The target is a deoxynucleoside kinase domain-containing protein from Bdelloidea.

Target sequence: MLYNDPHRWGFTFQANAQMSLAKLHQQPAKAPVKVMERSIYSARYCFVENLYKNKILQPVEYEILKDCFEVLVSNDSCHLDLIVYLRTSPETCLERIKTRNRPEEHSITLDYLYQLHECHEQWLSSETRTMKTPVLIIDADQTREHVYSETNTHLINLASC

Starting binder: MSREVLIRLTLRTADGPQVQEIAVPLREDRPNGRFVLHIEVPSPERDERLTEALRRAFTAALQ

Predicted structure:
Amino acid sequence: MLYNDPHRWGFTFQANAQMSLAKLHQQPAKAPVKVMERSIYSARYCFVENLYKNKILQPVEYEILKDCFEVLVSNDSCHLDLIVYLRTSPETCLERIKTRNRPEEHSITLDYLYQLHECHEQWLSSETRTMKTPVLIIDADQTREHVYSETNTHLINLASC
Amino acid sequence: MSREVLIRLTLRTADGPQVQEIAVPLREDRPNGRFVLHIEVPSPERDERLTEALRRAFTAALQ
Repeated sequence: MLYNDPHRWGFTFQANAQMSLAKLHQQPAKAPVKVMERSIYSARYCFVENLYKNKILQPVEYEILKDCFEVLVSNDSCHLDLIVYLRTSPETCLERIKTRNRPEEHSITLDYLYQLHECHEQWLSSETRTMKTPVLIIDADQTREHVYSETNTHLINLASC
Repeated sequence: MSREVLIRLTLRTADGPQVQEIAVPLREDRPNGRFVLHIEVPSPERDERLTEALRRAFTAALQ
């Protein structure tokens, strides 16, 4: 979040983030799988939504960010084939943040992590979610140590009907 | 008409293997011919080892 005046800078930060993420979507990749560790969709559905729910964005600012998002994602370069949601509870997130002890993260509260968690659940777990992109949900509370050592995927073609 | 593939991901966990399956539409006209995978971590934490494991697994599956 911007320094000590989020009402002043929240819109500017999100507009800049939106454009930066759109540029990342457009970057060519050499690998057969391009990985986005956050995307323009994360910004729209989690961070912009959270700022609006907390009354940091004015209604007109929120509408502008939504409209700009729709223009940007109409470009096929923002297409996603699959979202893998690493679902982690807010309590586990806080514990991991405290353990790594980064100074810039000292102000992160459990309440903020609950707010982000709720936005993610609305975006990725709700049956009324707005995106058609398939979502694979992985329980990441328990699995980080073991997943590092072994992960496998198998492809099975489905016949078209 | 759409072509779909079933992706089966097996994760080794402390409680044994966890198997997840999802059907994914495959587009022939994807930009750059690339499969675009979005990994969403809800905290500021990055997990480079898990990310790389997923990249390898999906690369192998889509070959």

Every structure and binding outcome here is a computed prediction, not a measurement.

## Step 1: Positions 36 and 59

The starting binder is the first reference. Its Val36 rests against the target's Leu80, and its Thr59 grazes the target's Val33. What happens on changing valine 36 to threonine and threonine 59 to glutamate?

Prediction: Binding is essentially unchanged, and the reference stays. Threonine, shaped much like valine, still meets the target's Leu80. Glu59 reaches the target's Pro32 and Val33 to no evident benefit.

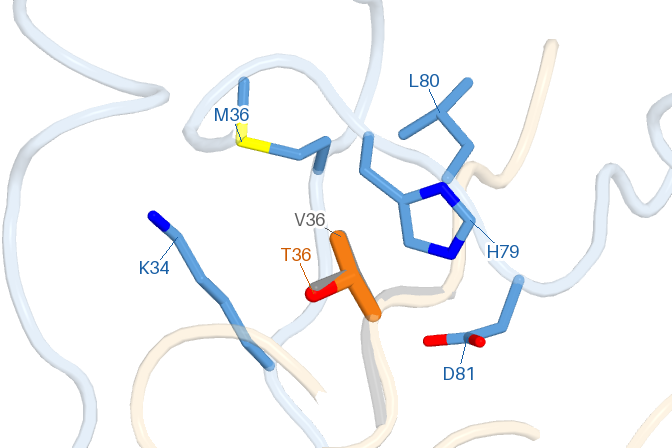
Valine 36 to threonine near target Met36, Leu80 and Asp81, with the old side chain gray, the new one orange and target residues blue. In every panel, a dashed line is a polar contact in that particular model; the text goes by what most predictions agree on, which may be fewer bonds.

## Step 2: Positions 43 and 53

Binder Ser43 touches the target's Cys93, while Ala53 brushes the target's Thr151. Does changing serine 43 to glycine and alanine 53 to leucine matter?

Prediction: Computed binding hardly moves, so neither is kept. Gly43 loses the cysteine contact but retains a backbone hydrogen bond to the target's Arg38, and Leu53 meets the target's Ser149. The serine side chain seems dispensable.

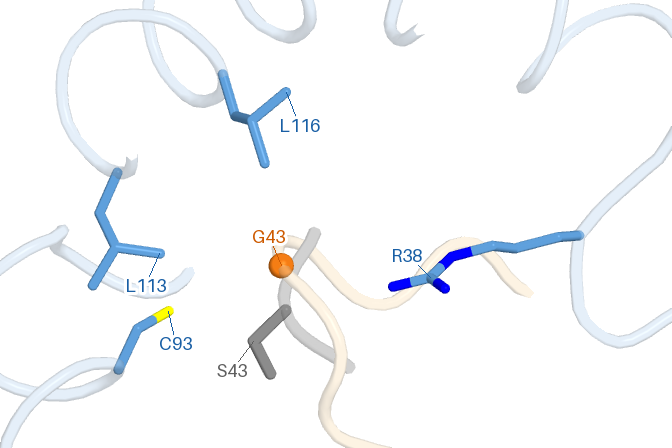
Serine 43 to glycine near target Arg38 and Cys93.

## Step 3: Positions 34 and 38

Binder Arg34 hydrogen-bonds to the target backbone at Ala29 and Ala31. Binder His38 sits among the target's Arg38, Ser39, Ser42, Leu80, Ile83 and Trp123. How do arginine 34 to glutamine and histidine 38 to asparagine fare?

Prediction: The pair is predicted to stabilize the complex and becomes the reference. Gln34 preserves those backbone bonds. Asn38 still hydrogen-bonds to the target's Ser39 and adds a bond to the backbone of target Met36. A compact polar group may suit this enclosed site, though either substitution could be responsible.

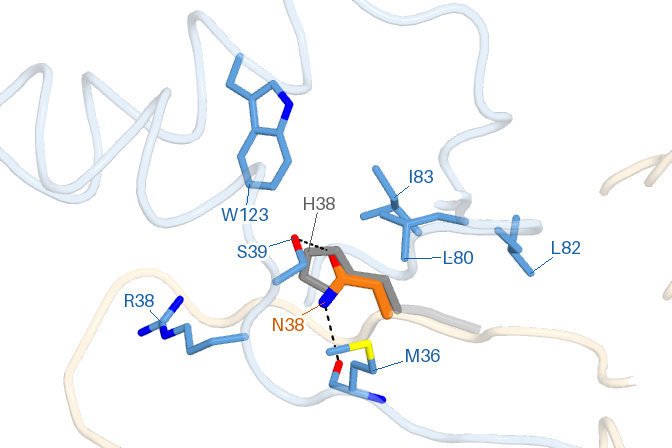
Histidine 38 to asparagine among target Met36, Ser39, Leu80 and Ile83.

## Step 4: Positions 38, 41 and 61

Besides Asn38 with its new bond, the binder has Val41 against the target's Leu86 and Ala61 against the target's Thr151. What follows from asparagine 38 to tyrosine, valine 41 to tryptophan and alanine 61 to tyrosine?

Prediction: Predicted binding is weaker, and the reference stands. Tyr38 touches more of the target but forfeits the asparagine's side-chain hydrogen bonds. Trp41 loses a backbone bond to the target's Arg38, and Tyr61 meets the target's Leu155. Bulk may be a poor trade for those bonds.

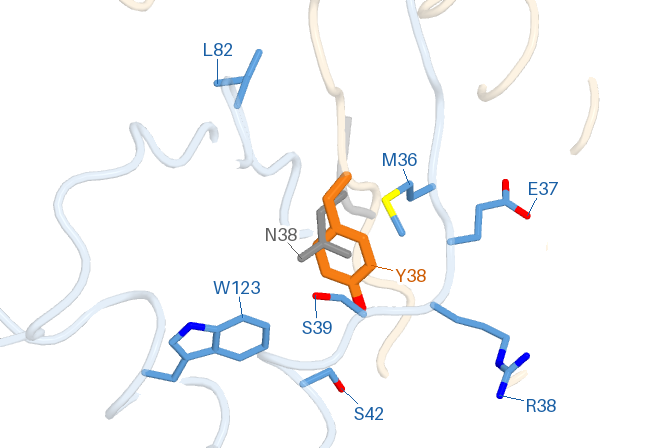
Asparagine 38 to tyrosine beside target Met36, Glu37, Arg38 and Ser39.

## Step 5: Positions 7 and 51

Ile7, in the binder's first strand, only skims the target's Asn152. Thr51, in the binder's helix, contacts the target's Glu37. What of isoleucine 7 to glycine with threonine 51 to glutamate?

Prediction: The pair is computed to be strongly unfavorable and is dropped. No reliable bound arrangement emerges, so there are no new contacts to read. Glycine may loosen the strand, and glutamate may repel the target's Glu37.

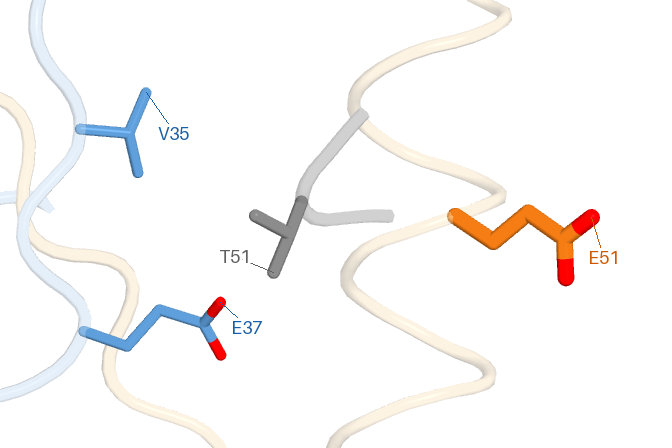
Threonine 51 to glutamate, drawn on the reference's pose near target Val35 and Glu37.

## Step 6: Positions 7 and 35

Binder Ile7 has little target contact, whereas Phe35 lies against the target's Val33, Asp81 and Leu82. Can histidine serve at both, as isoleucine 7 to histidine and phenylalanine 35 to histidine?

Prediction: Binding is predicted to be much weaker, leaving the reference in place. His7 scarcely reaches the target's Leu82. His35 keeps its backbone pairing but leaves the target's Val33 and Leu82, perhaps being too polar for them. Both replacements of Ile7 accompany large losses, hinting that it supports the binder's own fold.

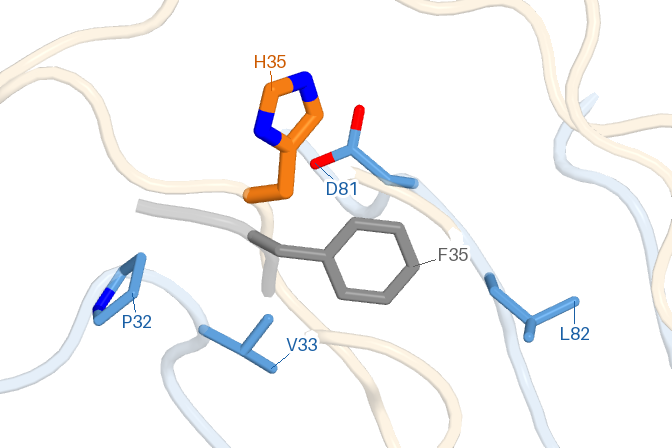
Phenylalanine 35 to histidine near target Val33, Asp81 and Leu82.

## Step 7: Positions 15 and 41

Binder Asp15 lies at the fringe by the target's Gln142, and Val41 contacts the target's Leu86. Do aspartate 15 to glutamate and valine 41 to isoleucine make a difference?

Prediction: The effect on computed binding is negligible, and the reference is retained. Each slightly larger side chain preserves both the chemistry and the contacts of its predecessor.

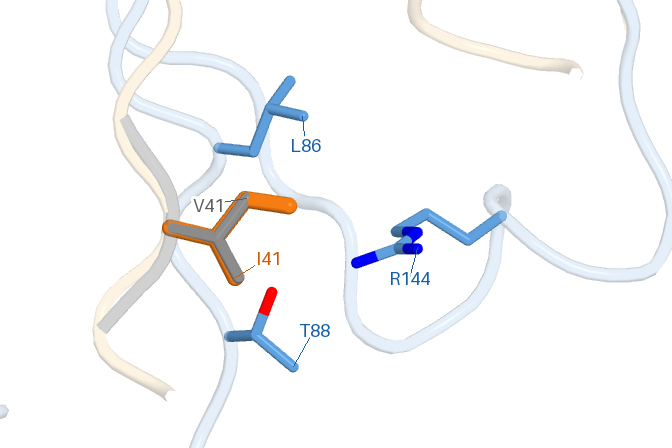
Valine 41 to isoleucine near target Leu86, Thr88 and Arg144.

## Step 8: Positions 6, 36 and 44

Binder Leu6 touches the target's His154, Val36 the target's Met36 and Leu80, and Pro44 the target's Ile108 and Leu116. What comes of leucine 6 to serine, valine 36 to threonine and proline 44 to tryptophan?

Prediction: Predicted binding is stronger, and all three enter the reference. Ser6 pairs backbones with the target's His154, while Thr36 keeps valine's contacts. Trp44 spreads across the target's Ile97, Tyr112, Leu113 and Leu116. A large ring on this hydrophobic patch is a plausible source of the gain, but it is not tested alone.

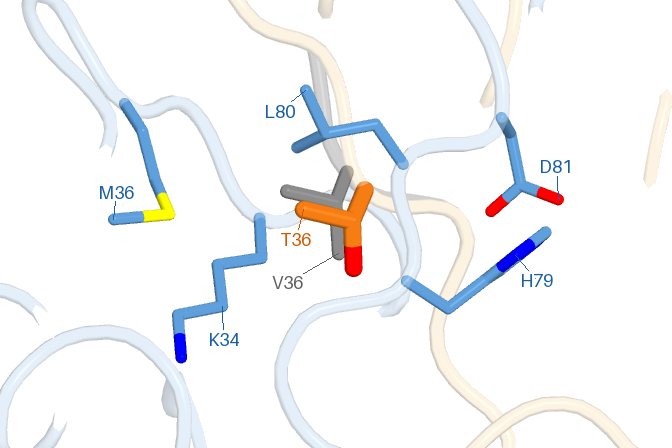
Valine 36 to threonine beside target Met36, Leu80 and Asp81.

## Step 9: Positions 20 and 41

Gln20, in the binder's second strand, makes only glancing contact with the target's Leu136 and Ile137. Binder Val41 still meets the target's Leu86. How does the complex respond to glutamine 20 to tyrosine and valine 41 to alanine?

Prediction: The substitutions are computed to be favorable and give a new reference. Tyr20 lies on the target's Leu136 and Ile138 and hydrogen-bonds to the backbone of target Asp139, while Ala41 keeps its leucine contact. Tyrosine's greasy ring and polar tip may suit this strand, though alanine could also contribute.

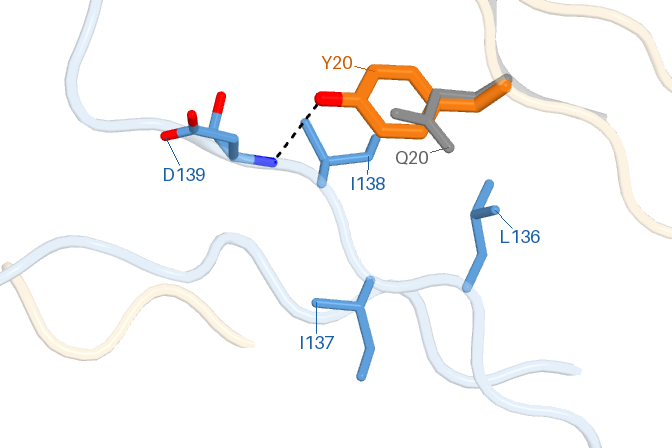
Glutamine 20 to tyrosine along target Leu136, Ile137, Ile138 and Asp139.

## Step 10: Positions 35 and 43

Binder Phe35 covers the target's Val33, Asp81 and Leu82. Binder Ser43 touches the target's Cys93 and bonds through its backbone to target Arg100. What do phenylalanine 35 to tyrosine and serine 43 to aspartate do?

Prediction: Together they are predicted to destabilize the complex and are set aside. Asp43 gains a salt bridge to the target's Arg96, but binder Glu45 loses its own, so the bridge may merely change hands. Tyr35, like histidine before it, loses the target's Val33 and Leu82.

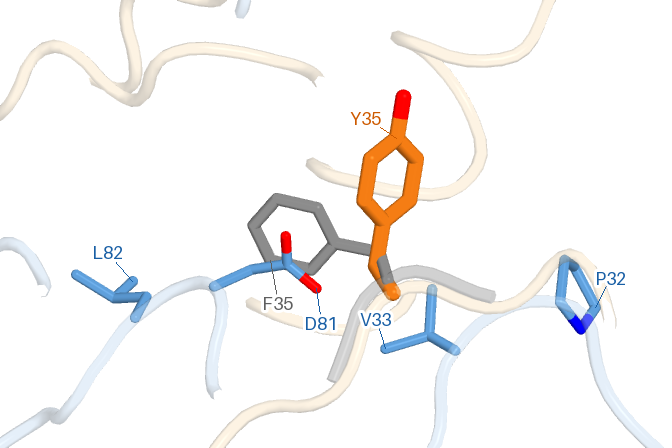
Phenylalanine 35 to tyrosine near target Pro32, Val33, Asp81 and Leu82.

## Step 11: Positions 39 and 55

Binder Ile39 nestles against the target's Val35 and Leu86. Binder Arg55 lies along the target's Val33 and Val35, hydrogen-bonding to the former's backbone. What is the effect of isoleucine 39 to arginine and arginine 55 to aspartate?

Prediction: Computed binding is far weaker, and the reference holds. Arg39 loses the target's Leu86, and the short Asp55 gives up the hydrogen bond and hardly reaches the target's Val35. Charges so close to this hydrophobic surface are probably costly.

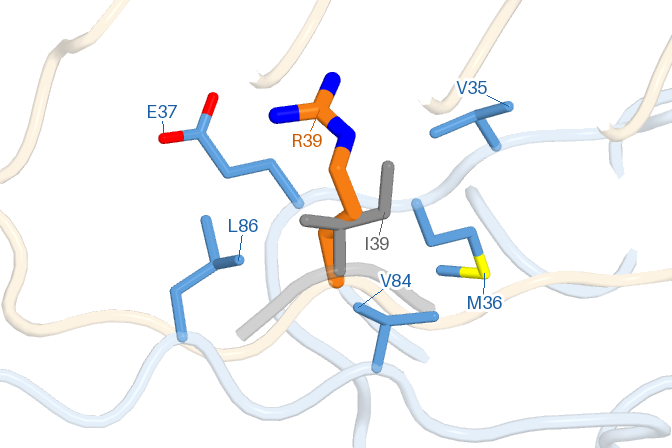
Isoleucine 39 to arginine near target Val35, Val84 and Leu86.

## Step 12: Positions 35, 43 and 46

Binder Phe35 and Ser43 sit as in step 10, and Arg46 forms a salt bridge with the target's Glu37. What if arginine 46 to valine joins phenylalanine 35 to tyrosine and serine 43 to aspartate?

Prediction: The trio is computed to be unfavorable and is not kept. Tyr35 and Asp43 repeat their earlier contacts, and Val46 touches the target's Glu37 but cannot pair with its charge. The step 10 pair already fares poorly, so valine's share is unclear.

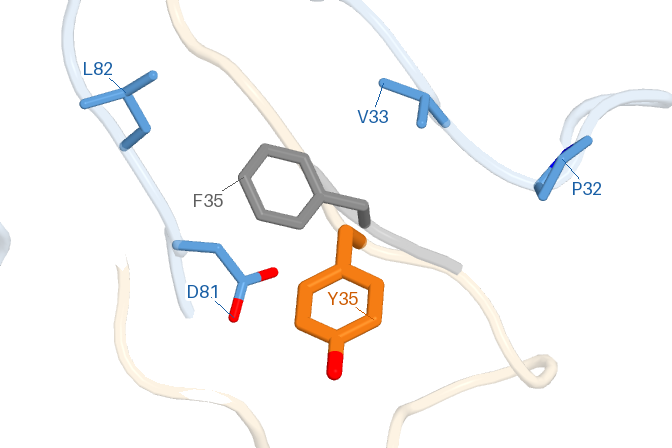
Phenylalanine 35 to tyrosine beside target Val33, Asp81 and Leu82.

## Step 13: Positions 14, 20 and 42

Binder Ala14 brushes the target's Gln142, Thr143 and Glu145. Binder Tyr20 bonds to the backbone of target Asp139, and Pro42 rests on the target's Tyr85 and His120. How do alanine 14 to aspartate, tyrosine 20 to proline and proline 42 to valine perform?

Prediction: They are predicted to destabilize the complex, so the reference remains. Asp14 hydrogen-bonds to the target's His146 but approaches the like-charged Glu145. Pro20 loses tyrosine's hydrogen bond and may distort its strand. Val42 finds the target's Cys93, Leu116 and His117, apparently without compensating.

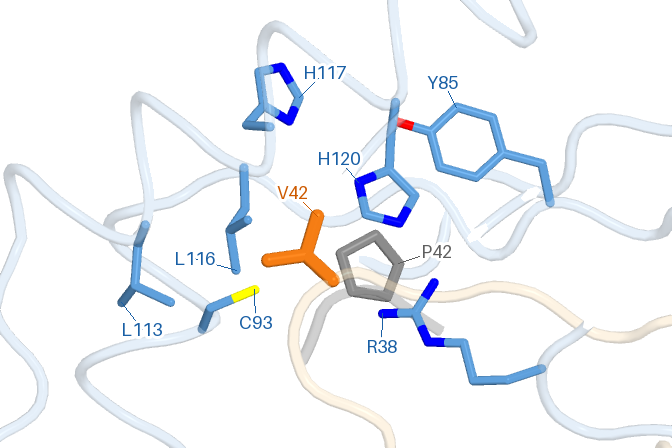
Proline 42 to valine among target Tyr85, Cys93, Leu116, His117 and His120.

## Step 14: Positions 27, 32 and 40

Binder Arg27 pairs with the target's Asp76 and His79, and Asn32 touches the target's Pro28. Binder Glu40 engages the target's Arg38 and Ser42. What results from arginine 27 to threonine, asparagine 32 to leucine and glutamate 40 to alanine?

Prediction: Predicted binding weakens, and none is adopted. Thr27 has no lasting target contact, while Leu32 still meets the target's Pro28. Ala40 retains its backbone pairing and its contact with target Trp123. The lost salt bridges and side-chain hydrogen bonds are the likely cost.

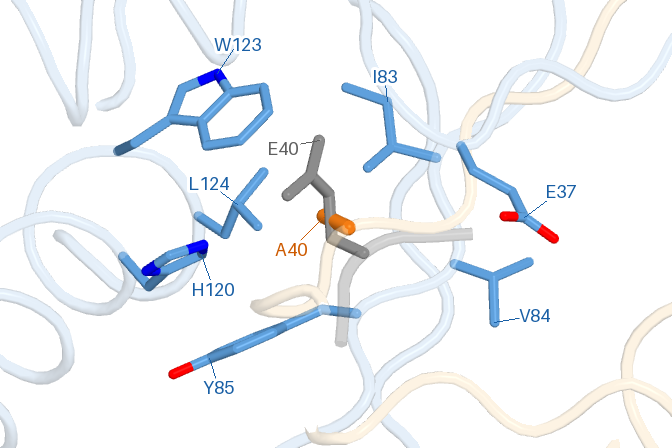
Glutamate 40 to alanine near target Val84, Tyr85, His120 and Trp123.

## Step 15: Positions 14 and 51

Binder Ala14 skirts the target's Gln142, and Thr51 now contacts the target's Val35. What happens with alanine 14 to tyrosine and threonine 51 to methionine?

Prediction: The pair is predicted to destabilize the complex greatly and is discarded. Tyr14 hardly engages the target, and Met51 meets the target's Glu37 instead of Val35. These contacts do not explain so large a loss. Since glutamate at 51 also accompanies a large drop, long side chains may fit poorly there.

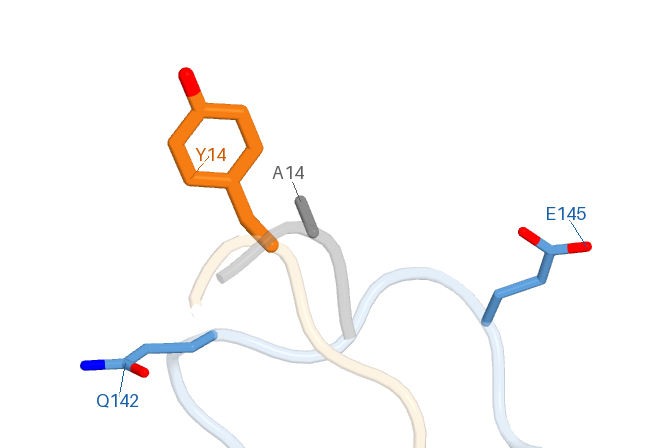
Alanine 14 to tyrosine near target Gln142 and Glu145.

## Step 16: Positions 35 and 46

Binder Phe35 contacts the target's Val33 and Leu82, and Arg46 pairs with the target's Glu37. With Ser43 left alone, how do phenylalanine 35 to tyrosine and arginine 46 to valine fare?

Prediction: Again the computed effect is unfavorable, and the reference stays. Tyr35 loses both hydrophobic partners, and Val46 lacks the salt bridge. Tyrosine is common to steps 10, 12 and 16, which casts suspicion on its hydroxyl, although it never appears alone.

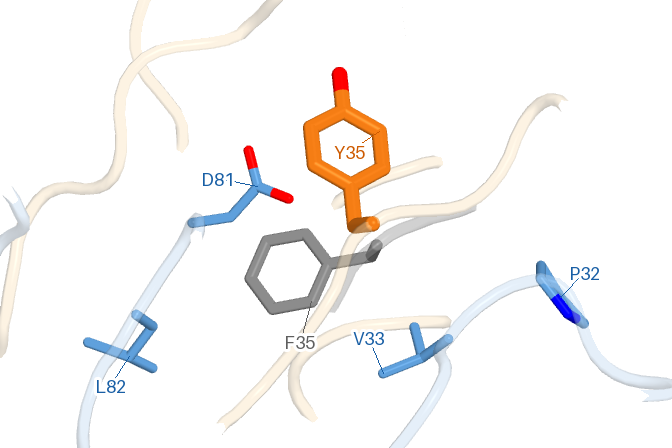
Phenylalanine 35 to tyrosine with target Pro32, Val33, Asp81 and Leu82.

## Step 17: Positions 8 and 43

Binder Arg8 pairs backbones with the target's Glu150, and Ser43 touches the target's Cys93. Do arginine 8 to lysine and serine 43 to asparagine shift anything?

Prediction: Modelled binding is about the same, and the reference is unchanged. Lys8 keeps the backbone pairing, and Asn43 adds contact with the target's Ile97. Both positions seem tolerant, perhaps because their hydrogen bonds come from the backbone.

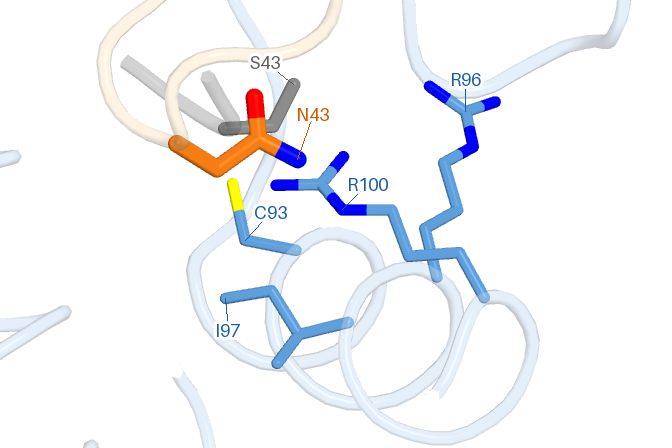
Serine 43 to asparagine near target Cys93, Arg96, Ile97 and Arg100.

## What this target wants

The best design is the reference from step 9, which carries the substitutions of steps 3, 8 and 9. Its predicted binding is far stronger than that of the starting binder.

Final binder: MSREVSIRLTLRTADGPQVYEIAVPLREDRPNGQFTLNIEAPSWERDERLTEALRRAFTAALQ

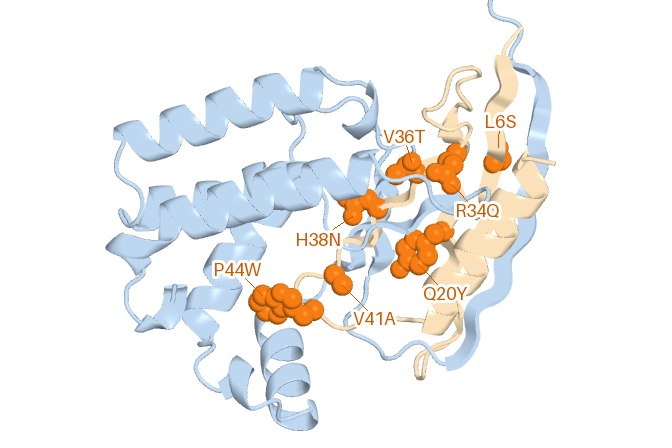
The whole final complex, with the target pale blue, the binder pale orange and side chains that differ from the start as orange spheres.

The predictions favor a binder that completes the target's sheet. Binder residues 35 to 40 pair with the target backbone at 32 to 36 and 81 to 86, while the binder's first strand runs along target residues 145 to 156.

Side-chain preferences are inferred from combined substitutions. On the binder, the predictions favor nonpolar Phe35 and Ile39 against the target's valines and leucines, compact polar Asn38 near target Ser39, and neutral Gln34 for bonding to the target backbone. They also favor a large aromatic at 44 by target Ile97 and Leu113, and tyrosine at 20 over target Leu136 and Ile138. Binder Arg27, Glu40 and Arg46 appear worth keeping opposite target Asp76, Arg38 and Glu37, as does Arg55 along target Val33.

Binder positions 8, 15, 36, 43, 53 and 59 tolerate some variation, and 41 accepts small or aliphatic residues. The predictions disfavor designs with polar rings at 35, bulky rings at 38 and 41, a charge at 39, proline at 20, long side chains at 51, or glycine or histidine in place of Ile7.